Substitutions in a minibinder against a bacterial DUF4160 protein

The starting design is a helical minibinder of 94 residues, modelled with its first and fourth helices against strands and neighbouring loops of a bacterial DUF4160 domain-containing protein. All structures here are computed, and each outcome is an assessment of the predicted interface rather than a measurement.

Target sequence, possibly one domain of the protein: MPQVFKIGSYWVYFWANENEPLEPIHVHVAQGAPSANATKIWITRAGKCYLSNNNSQIPPRVLRNIMAIIEARSAEVVAKWTSFFGEAHYFC

Starting binder sequence: QSREELLRDMFLRAYRKGQGYVGNKRRQRRFLEKAIRIAEKHAESEEGRRRARELLREAPGLDFGTVMYRIYRNLKENYSPESQVKAYREMLRI

A model of the two together, with the target as the first chain:
Amino acid sequence: MPQVFKIGSYWVYFWANENEPLEPIHVHVAQGAPSANATKIWITRAGKCYLSNNNSQIPPRVLRNIMAIIEARSAEVVAKWTSFFGEAHYFC
Amino acid sequence: QSREELLRDMFLRAYRKGQGYVGNKRRQRRFLEKAIRIAEKHAESEEGRRRARELLREAPGLDFGTVMYRIYRNLKENYSPESQVKAYREMLRI
Repeated sequence: MPQVFKIGSYWVYFWANENEPLEPIHVHVAQGAPSANATKIWITRAGKCYLSNNNSQIPPRVLRNIMAIIEARSAEVVAKWTSFFGEAHYFC
Repeated sequence: QSREELLRDMFLRAYRKGQGYVGNKRRQRRFLEKAIRIAEKHAESEEGRRRARELLREAPGLDFGTVMYRIYRNLKENYSPESQVKAYREMLRI
């Protein structure tokens, strides 16, 4: 499970398991142990975050702050994803 | 702005509308069901219709964003630009 970076007590990461075809770039956000059902966020070509679900039940104000930080650091996410999977595409 | 960009923007508007129901699971699920049925209604090909019907069966086990992404991919891959516009406009009225 590749970890991209940490925001306070929250890890930002993605799953290494393969969904054929490869999904568009996204990250999960969770406190503590990684979960298959953790909050999922799509990252667009423009570096914007779109929430797929909030299964980690991150408080709304905290989630907004986390998404803003991920947007500011979206290049790190893209670089790590591309290095890991060898390719990247965006849902939009 | 290219036609592709316009269609992407229309998709994102529909996405944001459905995302606005995040605090109401039943309403968000109803939004998704209606969106899939709208896609099925506007399908011009057997493949587009097949994928919409398949997604309707699978959607209860998928999160909001995954269902919306699969709608987007099906429309982009299997529908004319005109049918895509019609589908998205209808989704915005859900």

On binder helix 1, Arg8, Phe11, Leu12 and Tyr15 cover a patch formed by target Tyr50, Phe91 and Cys92. Binder Tyr15 and Gln19 hydrogen-bond to the backbone of target Leu51, and binder Arg16 to target Tyr50. Just before helix 4, binder Asp63 hydrogen-bonds to target Ser52 and Asn53. Within that helix, Gly65 pairs backbone to backbone with target Ser52, and Tyr69 rests against target Pro24 and Phe91. Every substitution below is in the binder, and each mutant is made from and compared with the running best, initially the starting design.

The first mutant combines Leu12Val and Thr66His. Leu12 sits against target Tyr50, Phe91 and Cys92, while Thr66 grazes target Glu23, Lys40, Trp42 and Ser52. The pair is predicted to be strongly deleterious, and no reliable bound arrangement emerges. Valine may be too short for its patch, or histidine too large for its site.

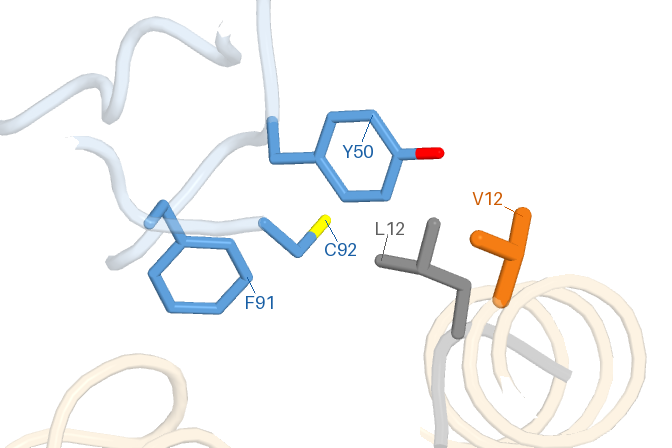
Leu12Val, with the old side chain in gray, the new one in orange, and target Tyr50, Phe91 and Cys92 in blue. Here and below, any dashes link polar atoms that lie close in one sampled model; a bond that most other predictions lack is treated as absent in the text.

Arg3Glu and Tyr72His change an arginine with no lasting target contact and a tyrosine that brushes target Phe91 and Cys92. Predicted binding is improved, and this mutant becomes the running best. Glu3 stays clear of the target and His72 only skims target Phe91, so the contacts do not explain the gain.

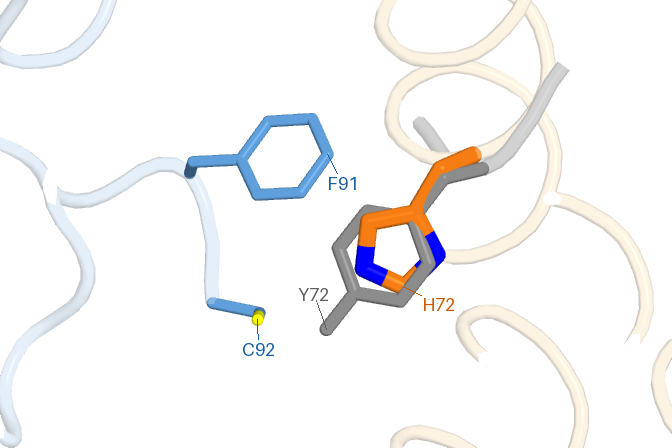
Tyr72His beside target Phe91 and Cys92.

Tyr15Gly comes with Asp63Arg. Tyr15 lies against target Tyr50 and Phe91 and bonds to the Leu51 backbone, while Asp63 bonds to target Ser52 and Asn53. The combination is predicted to be severely damaging, leaving the binder's placement uncertain. Glycine removes both ring and hydroxyl, and arginine replaces a short hydrogen-bond acceptor with a long, positive donor, so either could undo an anchor.

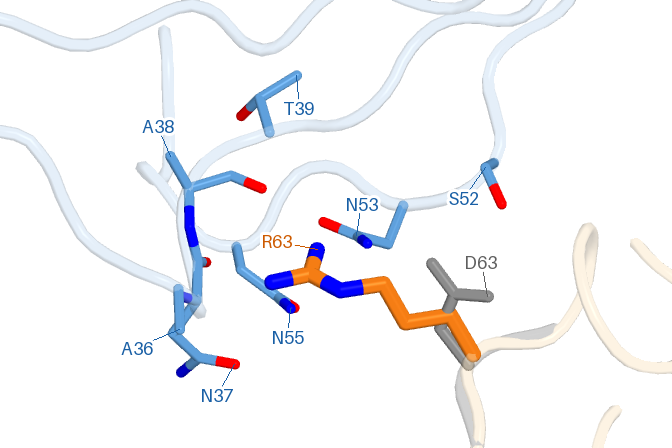
Asp63Arg laid onto the earlier design's pose, near target residues including Ser52, Asn53 and Asn55.

Thr66Trp is made alone. In the running best, Thr66 hydrogen-bonds to target Lys40 and, through its own backbone, to target Ser52. Predicted binding is greatly reduced. The tryptophan meets target Glu23, Pro24 and Trp42, but the threonine's bonds are gone and binder Asp63 no longer nestles against target Ser52. The bulky ring probably disturbs a close polar fit that is worth more than the added surface.

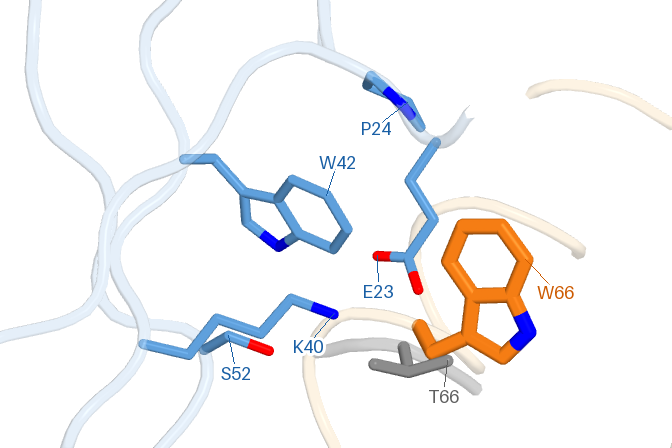
Thr66Trp among target Glu23, Pro24, Lys40, Trp42 and Ser52.

Arg16Met is paired with Gly61Lys. Arg16 now has only marginal contact with target Tyr50, and Gly61, in helix 3, has no consistent partner on the target. The mutant is predicted to be beneficial, and both substitutions are carried forward. Met16 settles against target Tyr50, while Lys61 remains outside the interface. A flexible, nonpolar methionine suits an aromatic ring and may account for the gain, though a contribution from Lys61 cannot be excluded.

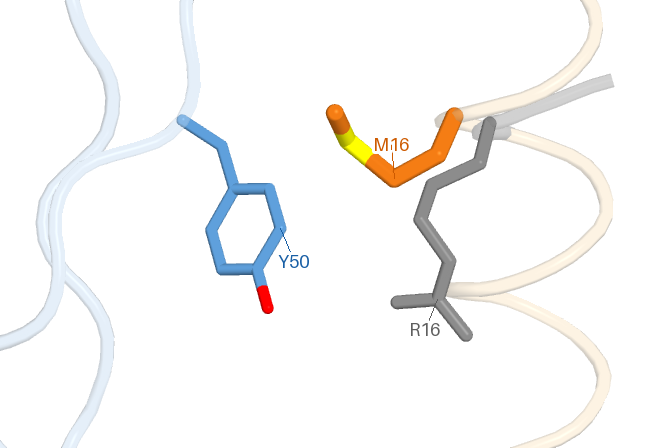
Arg16Met next to target Tyr50.

Asp63Ala and Phe64Trp alter the entry to helix 4. Asp63 bonds to target Ser52 and Asn53, whereas Phe64 lightly touches target Leu51 and Ser52. Together they are predicted to be highly damaging, and the complex cannot be modelled with confidence. Alanine cannot make the aspartate's side-chain hydrogen bonds, and tryptophan may crowd the start of the helix.

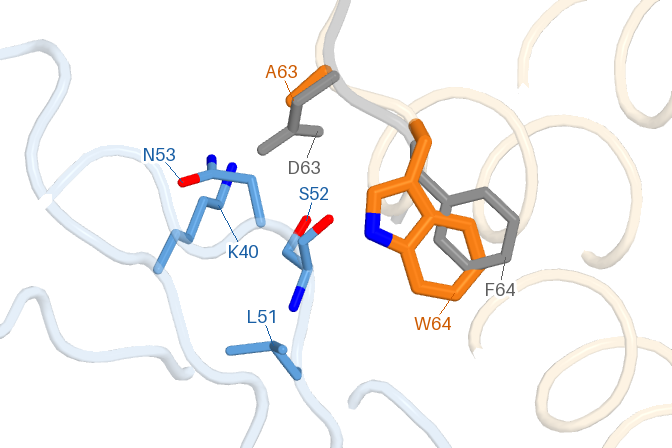
Asp63Ala and Phe64Trp laid onto the earlier design's pose, with target Lys40, Leu51, Ser52 and Asn53.

Lys86Arg changes a helix 5 residue that makes no persistent contact with the target. It is predicted to be neutral and is not kept. The arginine also stays off the target, and exchanging one positive side chain for another here presumably matters little.

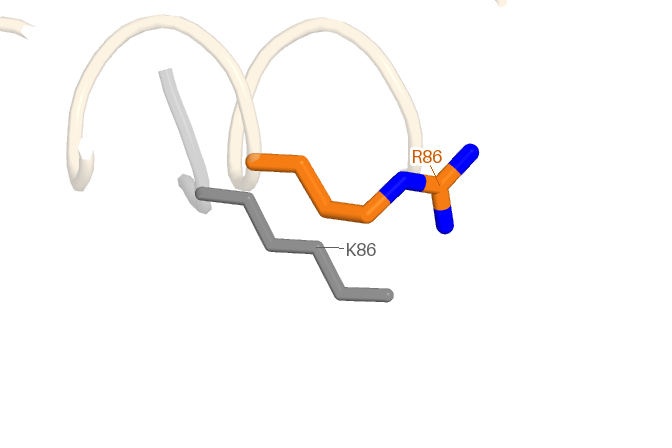
Lys86Arg, with no target residue close enough to be drawn.

In the mutant carrying Phe64Gln and Gly65Ser, the old phenylalanine skims target Leu51 and Ser52, and the glycine's backbone hydrogen-bonds to that serine. Predicted binding is sharply reduced, with no dependable pose. Glycine probably allows the backbones to approach more closely than a residue with a side chain would, although losing the hydrophobic ring at position 64 could also be responsible.

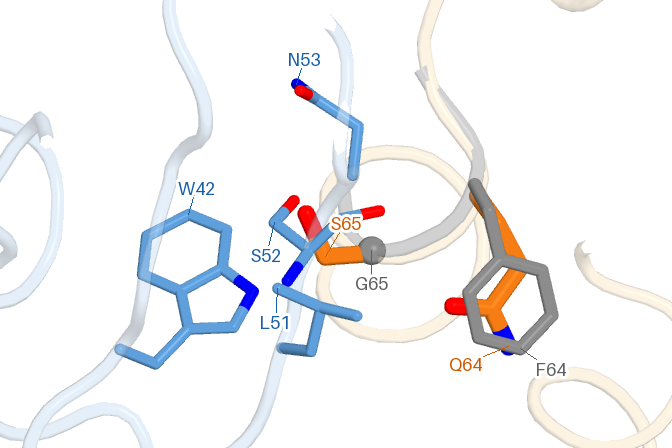
Gly65Ser and Phe64Gln laid onto the earlier design's pose, with target Trp42, Leu51, Ser52 and Asn53.

Leu12Ala and His72Phe replace a leucine lying against target Tyr50 and Cys92 and a histidine at the fringe of target Phe91. This pair is predicted to be strongly deleterious. Ala12 still reaches target Tyr50 but not Cys92, Phe72 remains at the fringe, and the backbone of binder Thr66 loses its bond to target Ser52. Thinner hydrophobic packing at position 12 is a plausible cause, though it is not tested separately.

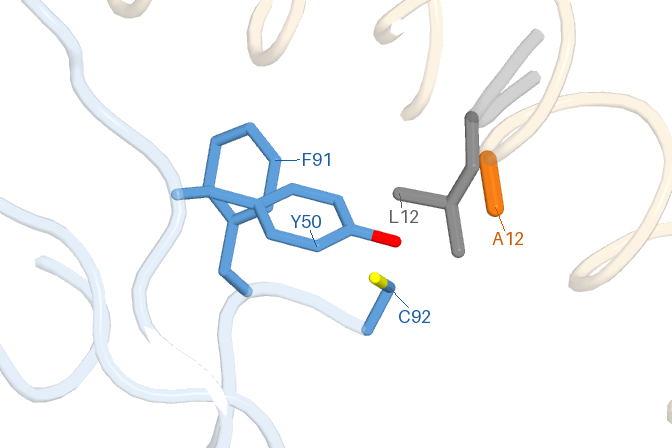
Leu12Ala with target Tyr50, Phe91 and Cys92.

Leu12Tyr is combined with Gly65Pro, changing the same leucine on target Tyr50 and Cys92 along with the glycine bonded to target Ser52. The result is predicted to be severely damaging, and the binder finds no well-defined position. Proline lacks a backbone amide hydrogen and adds a ring where the chains come close. Tyrosine may also overfill the leucine's space.

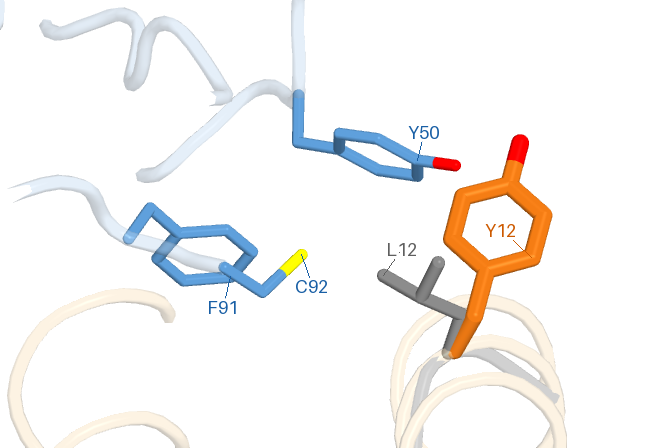
Leu12Tyr laid onto the earlier design's pose, with target Tyr50, Phe91 and Cys92.

Tyr15Phe and Tyr69Asn are made together. Tyr15 contacts target Tyr50 and Phe91 and bonds to the Leu51 backbone, while Tyr69 covers target Pro24 and Phe91. Predicted binding is much reduced. Phe15 lies against target Tyr50, Leu51 and Phe91 but has no hydroxyl for the hydrogen bond. Asn69 keeps only target Phe91, and binder Thr66 loses its backbone bond to target Ser52. The missing hydroxyl, the missing ring at position 69, or both may be to blame.

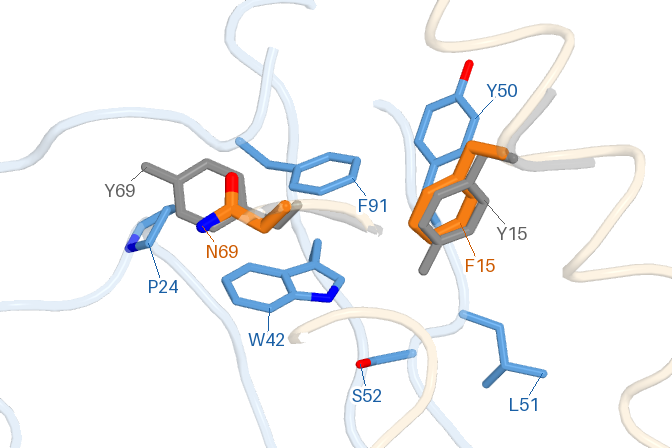
Tyr15Phe and Tyr69Asn among target residues including Pro24, Tyr50, Leu51 and Phe91.

Val22Glu falls in the loop after helix 1, where the valine has no regular contact with the target. The substitution is predicted to be advantageous and joins the running best. Glu22 lies along target Leu51 and Asn54 and hydrogen-bonds to the Asn54 backbone. The longer side chain appears to extend the interface by bringing an acceptor to a backbone amide, outweighing the loss of the bond from the binder's Thr66 backbone to target Ser52.

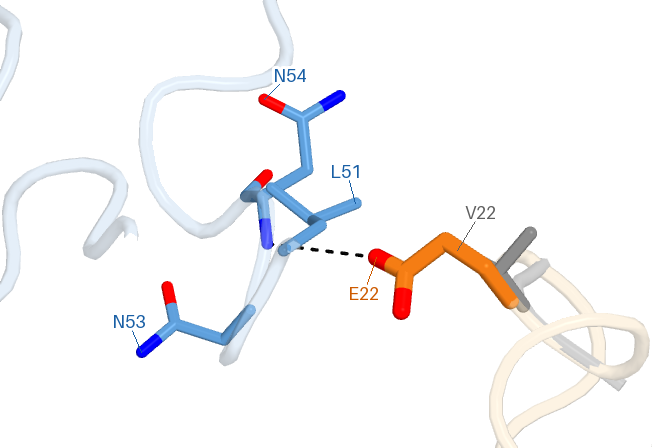
Val22Glu beside target Leu51, Asn53 and Asn54.

Glu22Thr and Thr66Tyr replace that glutamate, on target Leu51 and Asn54, and the threonine bonded to target Lys40. They are predicted to be highly deleterious. Thr22 scarcely reaches target Asn54, and Tyr66 leans on target Glu23 and Trp42 without the bond to Lys40. Threonine seems too short at position 22, while the ring at 66 echoes the trade seen with tryptophan.

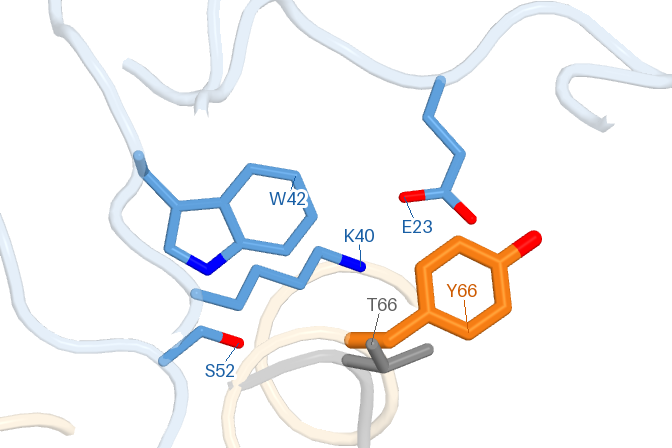
Thr66Tyr with target Glu23, Lys40, Trp42 and Ser52.

Phe64Glu alone changes a residue in glancing contact with target Leu51 and Ser52. Predicted binding is greatly reduced, and no trustworthy pose remains. Such slight contacts do not explain so large a loss. The ring may support the binder's own fold around Asp63 and Gly65, or a negative charge may be poorly accommodated there.

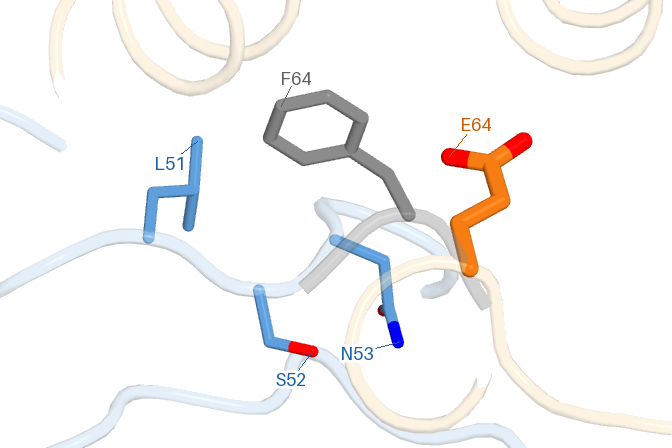
Phe64Glu near target Leu51, Ser52 and Asn53.

Glu58Lys in helix 3 accompanies Val67Thr in helix 4, and neither original residue consistently meets the target. Predicted binding is essentially unchanged, so the running best stands. The new side chains also stay out of the interface, which probably explains the tolerance. Binder Thr66 regains its backbone bond to target Ser52 without evident benefit.

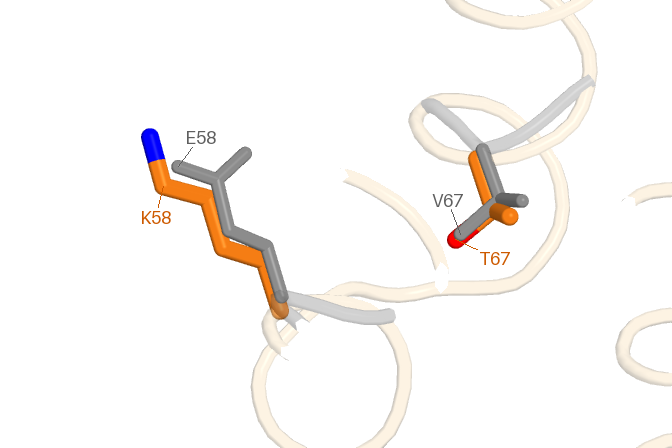
Glu58Lys and Val67Thr, with no target residue near enough to be drawn.

Asp63Asn and Gly65Leu change the aspartate bonded to target Ser52 and Asn53 and the glycine paired with the Ser52 backbone. The mutant is predicted to be strongly damaging and yields no convincing complex. Leucine likely obstructs the close approach of the backbones. Asparagine keeps the aspartate's size but loses its charge, and its share in the result is unknown.

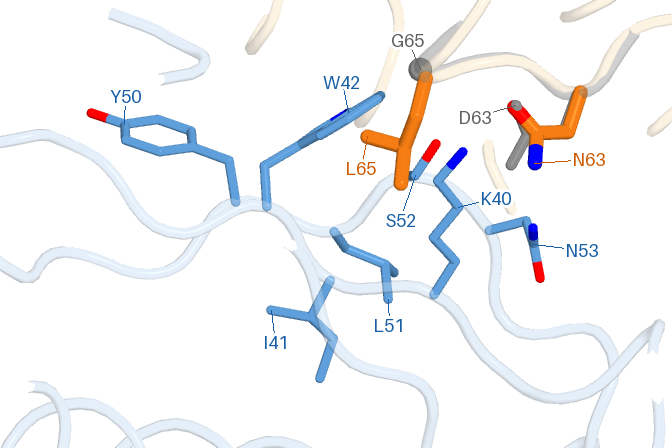
Gly65Leu and Asp63Asn laid onto the earlier design's pose, near target residues including Trp42, Leu51, Ser52 and Asn53.

Glu22Ser and Asp63Thr alter the acidic loop residues that bond, respectively, to the target's Asn54 backbone and to its Ser52 and Asn53. Predicted binding is markedly reduced, and the binder cannot be placed reliably. Both replacements can form hydrogen bonds, but their short hydroxyl side chains may lack the reach or geometry of the carboxylates.

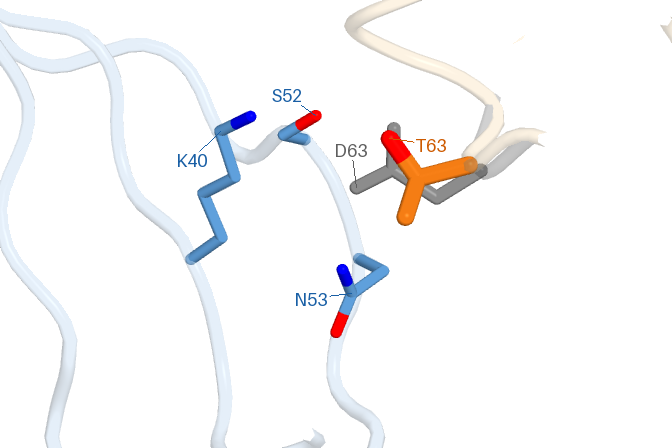
Asp63Thr laid onto the earlier design's pose, with target Lys40, Ser52 and Asn53.

Thr66Asp comes with Tyr69Phe. Thr66 bonds to target Lys40, and Tyr69 rests on target Pro24 and Phe91. The pair is predicted to be deleterious, though less so than the earlier losses. Phe69 keeps the tyrosine's packing, and Asp66 forms a salt bridge with target Lys40 but sits close to the negative target Glu23. Binder Tyr15 also loses a hydrogen bond that it makes to target Trp42 in the running best. Repulsion may offset the salt bridge, although the lost hydroxyl at position 69 could contribute.

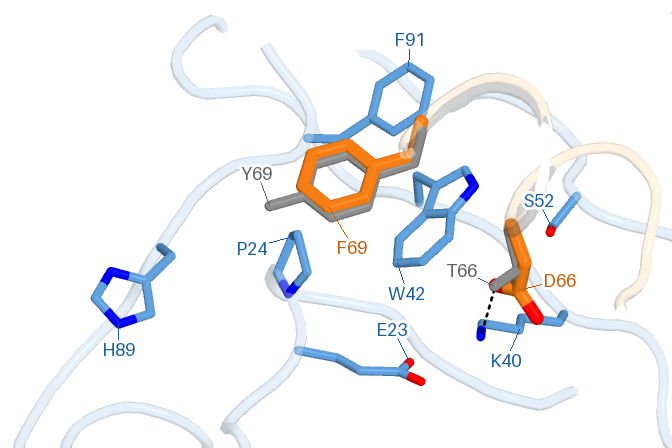
Tyr69Phe and Thr66Asp among target residues including Glu23, Pro24, Lys40 and Phe91.

The best design overall carries Arg3Glu, Arg16Met, Val22Glu, Gly61Lys and Tyr72His, and its predicted binding is greatly improved over the start, with a confidently modelled interface.

Final binder sequence: QSEEELLRDMFLRAYMKGQGYEGNKRRQRRFLEKAIRIAEKHAESEEGRRRARELLREAPKLDFGTVMYRIHRNLKENYSPESQVKAYREMLRI

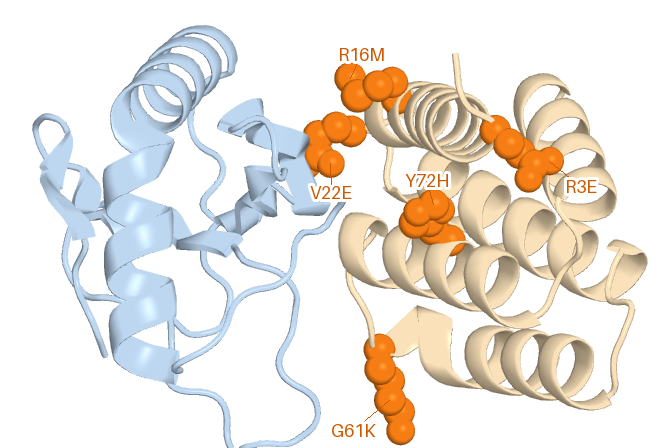
The whole final complex, with the target in pale blue, the binder in pale orange and the side chains that differ from the start as orange spheres.

Against this target, the predictions favor a binder that combines hydrophobic cover over target Tyr50, Phe91, Cys92 and Pro24 with hydrogen bonds along target Leu51 to Asn54. The cover comes from binder Arg8, Phe11, Leu12, Tyr15, Met16 and Tyr69, with Gln19 against target Leu51. The favored side chains are a leucine-sized one at 12, a tyrosine that both packs and hydrogen-bonds at 15, a flexible nonpolar one at 16 and an aromatic ring at 69, although each preference rests on paired substitutions.

On the polar side, the predictions favor a binder with a long acceptor such as glutamate at 22, the only gain traced to a single substitution, together with aspartate at 63, phenylalanine at 64, glycine at 65 and a small, uncharged hydrogen-bonding residue such as threonine at 66. Every mutant that alters positions 63 to 65 loses a reliable pose, though only 64 is changed in isolation. The changes to avoid are therefore a side chain at 65, bulk and possibly negative charge at 66, loss of the carboxylates at 22 and 63, and a polar replacement for Phe64, however little of the target it touches.